User: What is the target?

Advisor: It is uL23, a protein of the large ribosomal subunit, from Lentisphaerota; the sequence may cover just one domain. The binder is a nanobody.

User: These are the sequences, each numbered sequentially, without an antibody numbering scheme.

Target: MNNAYEVIKAPLVTEKNNALAAEKKYVFKVAVGARKIEIAKSVESLFNVKVASVNVMNYKGKPKRVGKTNRVSRRDNWKKAVVTLAEGSIDII

Starting nanobody: QVQLQESGGGLVQAGGSLRLSCAASGIAISYHNMAWYRQTPGKQRERIAIIDRSGRVYYVDSVKGRFTISRDDAKNTMYLQMNSLIPEDTAVYYCNLLELRPYYMGNFWGRGTQVTVSS

Predicted complex (target, then binder):
């Protein structure tokens, strides 16, 4: 069960994402290595809901300057999931 | 800042009952999902009962019909009524609160309370 907290990192809430809640769609930041099946099971476990589908999107981390030099690295890559519910709802304060 | 404190554990004979309490401070429990977990030595924690912010409850099959989760919003306290206890219910019981806010998910645990069911 602790693994579900490692898969789902945080809800991503914007004005556009709030409109998705009316369509039973919720957006989460998820672990980069998480697969759709793991995401669905984790959401069902965490929020006691039924998942209809999961769409994932991968993003590159943004460039950042390393210290006070001209060297550049990247922030960590991250993954977004749009989860559609078959049953239930998720309340985000 | 957020603290969860369990109480009500102890030693009880098989067939007996116990009521566990989880007092919360630093957060209003009525706005969040809460759960009871239990753990036996050498095993992962198992979530056995959930109460969501709307008051909807869920139980795993092994406790359904015997355990009842509830909460008192005025006392900011969650409860687990445990009836018809069997030796297999022996475990450390943990209170859990999941705080779900935009861009943040907080996962808070109590220290646990031991429940021992003797045959």
């Amino acid at each position: 069960m602790n693994n579900a907290y490692e898969v789902i990192k945080a809800p991503l809430v914007t004005e556009k994402n709030n409109a998705l809640a009316a369509e039973k769609k919720y957006v989460f930041k998820v672990a980069v290595g998480a697969r759709k099946i793991e995401i669905a099971k984790s959401v069902e476990s965490l929020f006691n809901v039924k998942v209809a589908s999961v769409n994932v999107m991968n993003y590159k981390g943004k460039p950042k300057r390393v210290g006070k030099t001209n060297r550049v690295s990247r922030r960590d890559n991250w993954k977004k999931a749009v989860v559609t519910l078959a049953e239930g709802s998720i309340d985000i304060i | 800042q957020v603290q969860l404190q369990e109480s009500g554990g102890g030693l009880v004979q098989a067939g007996g009952s116990l009521r566990l309490s989880c007092a919360a401070s630093g957060i209003a429990i009525s706005y969040h999902n809460m759960a009871w977990y239990r753990q036996t030595p050498g095993k992962q924690r198992e979530r056995i009962a959930i109460i969501d912010r709307s008051g909807r409850v869920y139980y795993v099959d092994s406790v359904k019909g015997r355990f009842t989760i509830s909460r008192d919003d005025a006392k900011n306290t969650m409860y687990l009524q445990m009836n018809s206890l069997i030796p297999e219910d022996t475990a450390v019981y943990y209170c859990n609160l999941l705080e779900l806010r935009p861009y943040y998910m907080g996962n808070f645990w109590g220290r646990g309370t031991q429940v021992t069911v003797s045959s």

Where is the site?

Advisor: It takes in the target's N-terminal stretch from Y5 to V13, a helix end and loop from S45 to N48, and the C-terminal tail from D91 to I93. The nanobody's CDR3 covers the mostly hydrophobic part, while CDR2 meets N48 and D91. All structures and binding effects here are computed, not measured.

User: Each step makes swaps in the running best, initially the starting nanobody. What do L98Q and Y103F do to binding?

Advisor: They leave predicted binding about unchanged, so neither is kept. In CDR3, L98 packs against target Y5 and F47; glutamine still meets F47 and hydrogen-bonds to Y5 and the L46 backbone. F103 keeps tyrosine's backbone bond to target P11 and its packing on L12 and V13, but lacks the hydroxyl and the bond to V13's backbone. Binder Y31 and R101 also leave target I93. Gains and losses may cancel.

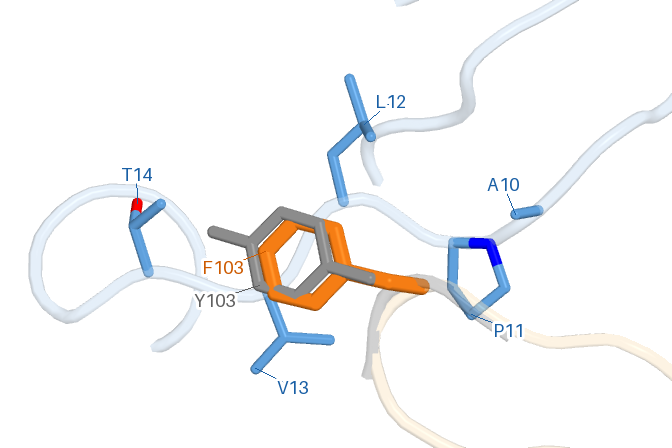
Y103F beside target P11, L12 and V13, with the old side chain gray, the new one orange and target residues blue. These views use one predicted model apiece and draw its polar contacts as dashes; only those that persist from model to model count as bonds in the text.

User: Is binding stronger or weaker with L98V and Y104S?

Advisor: Weaker, by prediction. Before these CDR3 swaps, L98 rests on target Y5 and F47, and Y104 grazes A10 and P11. Both replacements are smaller and might leave gaps, but the variant's placement is too uncertain to tell.

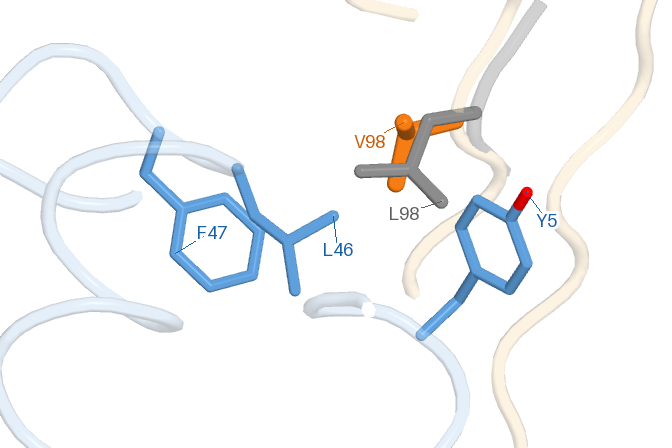
L98V with target Y5, L46 and F47.

User: If I introduce R101F and Y103W, does binding go down?

Advisor: Yes, it is predicted to drop sharply. In CDR3, R101 lies against target I93, and Y103 fits along P11 to V13. The added aromatic bulk may be hard to accommodate, though no reliable pose emerges to show it.

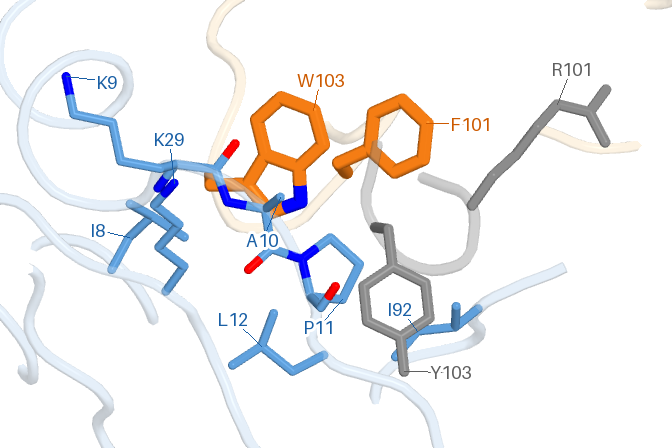
Y103W and R101F laid onto the earlier design's pose, near target P11, L12 and I92.

User: Which binds more tightly, the Y58S and Y103H variant or the running best?

Advisor: The variant is predicted to, and it becomes the running best. In CDR2, Y58 packs against target N48, which serine only brushes. H103 preserves tyrosine's packing and its bonds to the P11 and V13 backbones, while binder R101 loses touch with I93. Histidine offers a smaller ring that can still hydrogen-bond, but the contacts don't explain the gain or say which swap supplies it.

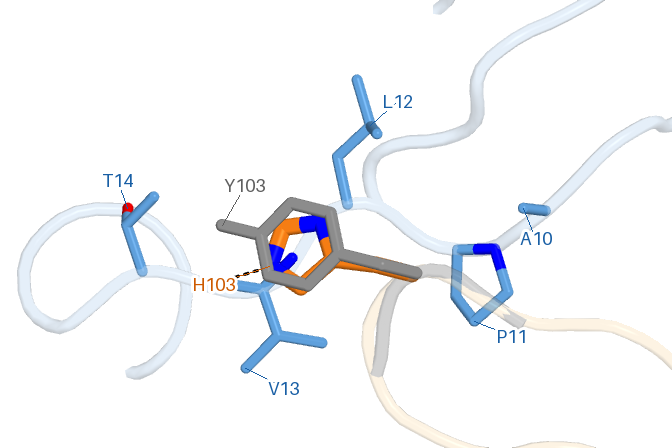
Y103H alongside target P11, L12 and V13.

User: What is the binding consequence of H103Y with N107D?

Advisor: Decline, and a large one, in the prediction. H103 lies along target P11 to V13, and N107, later in CDR3, leans on Y5. The variant has no dependable pose. Since tyrosine at 103 fits in the starting design, I suspect the new negative charge beside Y5's ring, though it isn't tested alone.

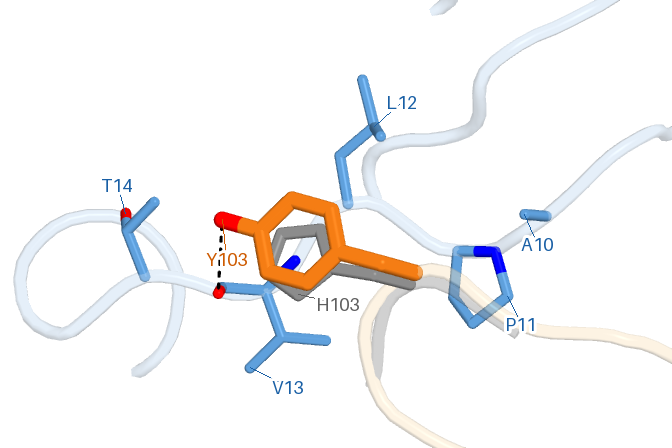
H103Y next to target P11, L12 and V13.

User: Explain what R53Y and S58V do to binding.

Advisor: They badly impair predicted binding. In CDR2, R53 packs against target D91 and forms a salt bridge with it, while S58 skims N48. Tyrosine cannot supply that charge, and valine removes a hydroxyl beside a polar residue. Either could matter, as the new contacts cannot be modelled with confidence.

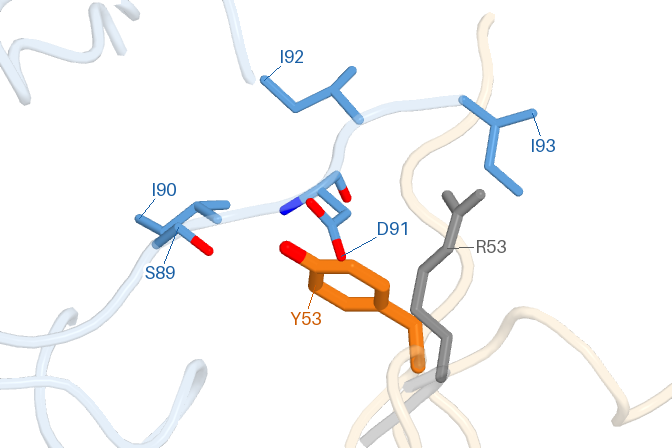
R53Y laid onto the earlier design's pose, near target D91 and I93.

User: Stronger or weaker with V57I and E99L?

Advisor: Stronger, as predicted, so both swaps join the running best. In CDR2, V57 has no lasting target contact; isoleucine just reaches N48, and neighbouring binder R56 gains a hydrogen bond to N48's backbone. In CDR3, neither E99 nor L99 steadily touches the target. The benefit may be indirect, through loop shape or the removal of a negative charge.

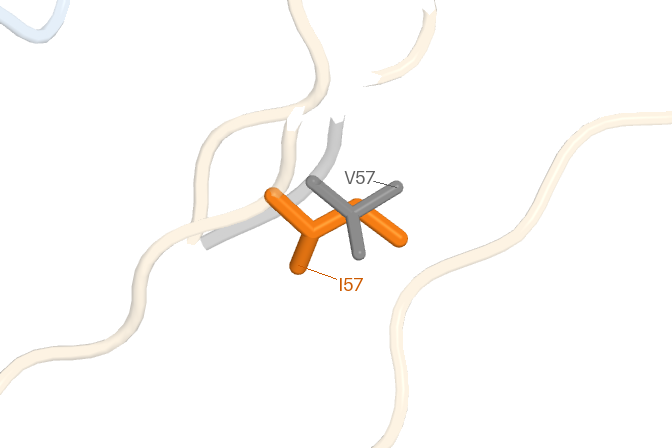
V57I, with no target residue close enough to be drawn.

User: So if I introduce H103M and M105V, does binding go down?

Advisor: Yes, the predicted fall is steep. M103 keeps the backbone bond to target P11 and packs against L12, but gives up histidine's packing and hydrogen bond at V13. Nearby in CDR3, M105 reaches target I8 and L46, whereas valine sits against K9 and A10. A short, branched side chain probably cannot reach into that hydrophobic patch, though both swaps shed contacts.

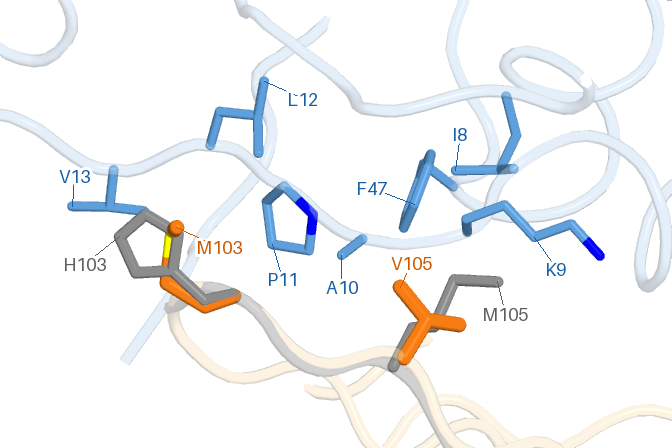
M105V and H103M among target I8, K9, A10, P11, L12 and V13.

User: Compare the R53I and I57L variant with the running best: which binds more tightly?

Advisor: The running best, by a wide predicted margin. I53 still touches target D91 but loses arginine's salt bridge and its packing on I93. L57 gives up the light touch on N48, and binder N33 loses its bond to the L46 backbone. Both replacements tried at 53 remove the charge and accompany large declines, which suggests the salt bridge matters.

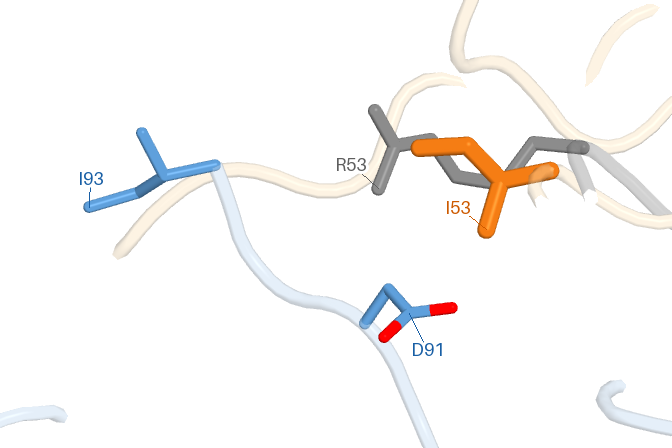
R53I facing target D91 and I93.

User: Give me a verdict on the effect of Y31F with Y104F.

Advisor: None, or close to it, in the prediction, so the running best stands. Position 31 in CDR1 grazes target I93, and 104 in CDR3 grazes A10 and P11, with either ring. Neither hydroxyl appears to contribute much.

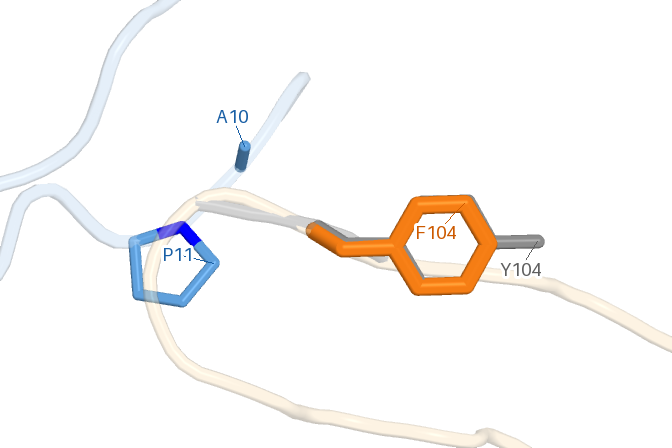
Y104F near target A10 and P11.

User: What do P102L and H103V do to binding?

Advisor: They are predicted to impair it severely. In CDR3, P102 nestles against target V13, I92 and I93. Leucine gains a backbone bond to V13 but loses I92. V103 only skims A10 to V13, without histidine's hydrogen bonds, and binder L98 comes off L46. Proline's rigidity and histidine's ring may together seat this loop.

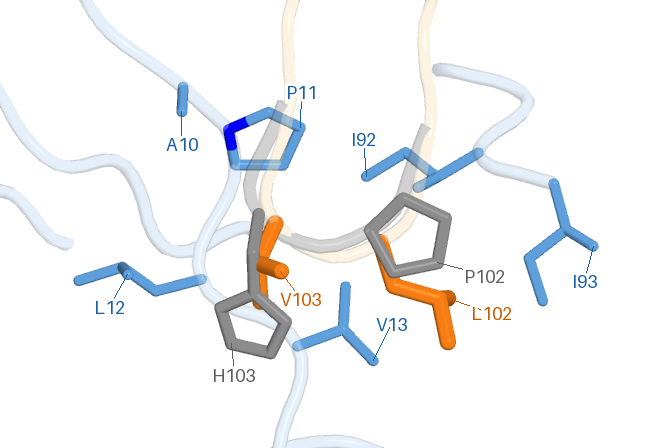
P102L and H103V with target P11, L12, V13, I92 and I93.

User: Is the S58D and H103Y variant stronger or weaker?

Advisor: Weaker, the prediction says. In the running best, S58 now hydrogen-bonds to target N48, which aspartate hardly touches. Y103 reproduces histidine's contacts with P11 to V13. That points toward the lost bond or added charge at 58, although histidine may simply suit 103 better.

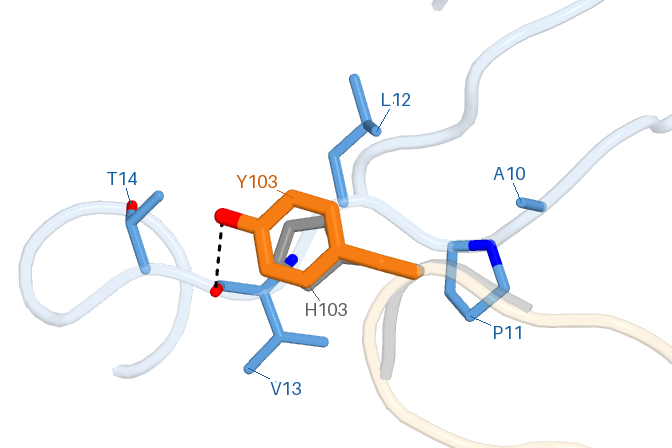
H103Y against target P11, L12 and V13.

User: With R56N and H103I, does binding go down?

Advisor: Yes, predicted binding drops. In CDR2, the shorter N56 loses arginine's bond to the target's N48 backbone. I103 trades histidine's bonds and packing for glancing contacts with A10, P11 and V13. Binder P102 gains a backbone bond to V13 but leaves I92, while binder N33 loses its bond to L46 and R47 its packing on S45. The whole interface seems to loosen.

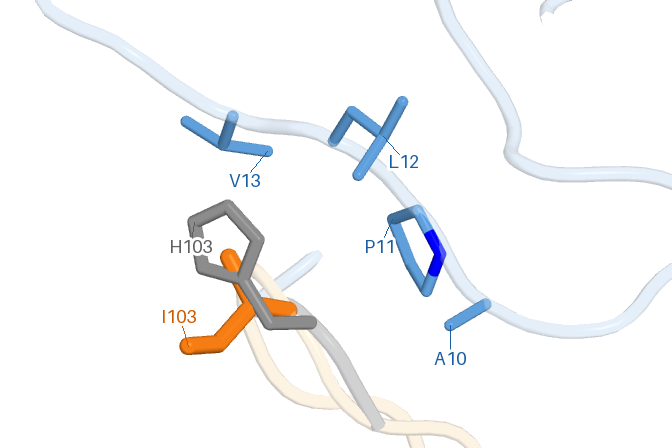
H103I beside target A10, P11 and V13.

User: Which binds more tightly, the running best or the Y31L and N107M variant?

Advisor: The variant, according to the prediction, and both swaps carry forward. L31 gives up tyrosine's faint contact with target I93. N107 packs only against Y5, while methionine reaches both Y5 and L46. A longer, flexible, nonpolar side chain plausibly suits that patch, though Y31L may share the credit.

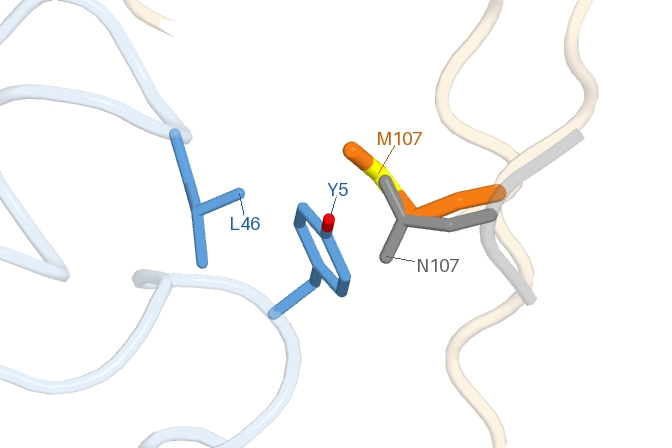
N107M with target Y5 and L46.

User: Sum up L100V with Y104S.

Advisor: Decline, predicted to be large. In CDR3, V100 retains leucine's packing on target P11, F47 and I92 and adds a backbone bond to I93. S104 brushes A10 and P11, as tyrosine does. However, binder M105 and M107 both lose L46, so the smaller side chains may let the loop shift.

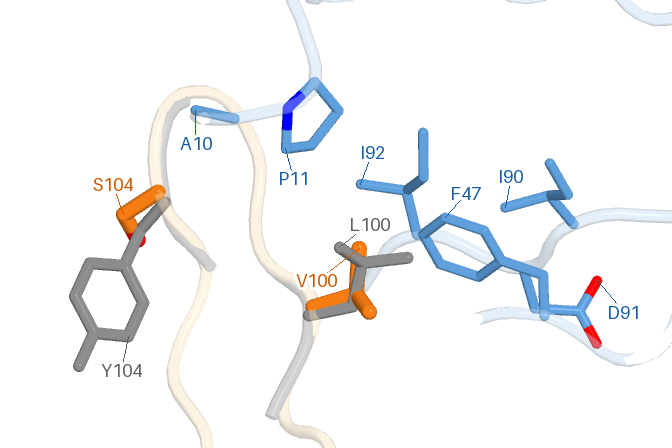
L100V and Y104S near target A10, P11, F47 and I92.

User: Explain how H32G and H103V affect binding.

Advisor: They weaken it in the prediction. Position 32 in CDR1 has no stable target contact either way, though glycine may loosen the loop. V103 again loses histidine's hydrogen bonds and close packing. Binder P102 gains a backbone bond to V13, but D52 and R56 each lose a bond to target N48, and R53 loses its packing on D91. Branched aliphatic residues seem poor substitutes for a ring at 103.

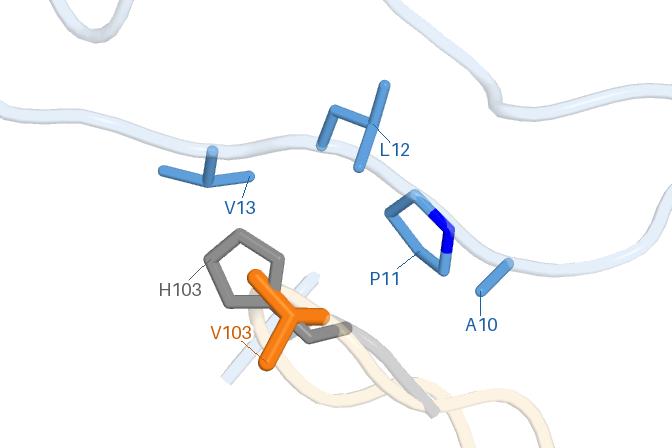
H103V near target A10, P11 and V13.

User: And D52T with L100V, stronger or weaker?

Advisor: Weaker, as modelled. In CDR2, D52 hydrogen-bonds to target N48; threonine merely packs there, and binder R56's backbone bond to N48 also goes. V100 again keeps leucine's packing partners and adds the bond to I93. The thinner network around N48 may be responsible, or valine may fill the hydrophobic space less well.

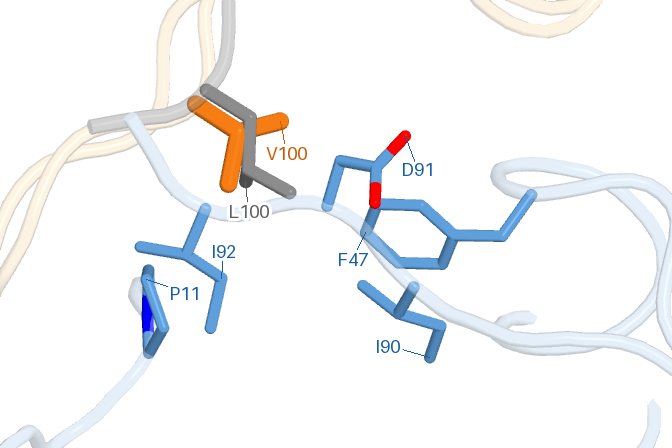
L100V among target P11, F47 and I92.

User: Which design comes out best overall?

Advisor: The one carrying Y31L, V57I, Y58S, E99L, Y103H and N107M. It is predicted to bind far better than the start, with moderate confidence in the modelled interface.

Its sequence: QVQLQESGGGLVQAGGSLRLSCAASGIAISLHNMAWYRQTPGKQRERIAIIDRSGRISYVDSVKGRFTISRDDAKNTMYLQMNSLIPEDTAVYYCNLLLLRPHYMGMFWGRGTQVTVSS

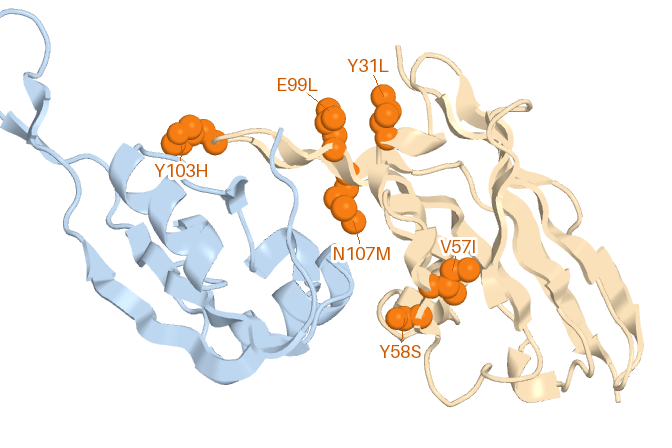
The whole final complex, with the target pale blue, the binder pale orange and side chains that differ from the start as orange spheres.

User: So what does this target want from a binder?

Advisor: Every swap comes paired, so individual preferences are inferences. The predictions favor a largely hydrophobic CDR3: L98 against target L46 and F47, L100 against P11, F47 and I92, P102 between V13 and the tail, and long nonpolar M105 and M107 over Y5 and L46. At binder 103, they favor a modest ring, particularly histidine, lying along target P11 to V13 and bonding to its backbone.

In CDR2, they favor polar partners: positively charged R53 for target D91, and D52, R56 and S58 hydrogen-bonding around N48. Binder 31 needs no ring, and 104 appears to need no hydroxyl.

The predictions argue against shrinking 98, 100 or 105 to valine or 104 to serine, putting an aliphatic residue or tryptophan at 103, adding negative charge at 58 or 107, and giving up the salt bridge at 53 or the hydrogen bonds to target N48.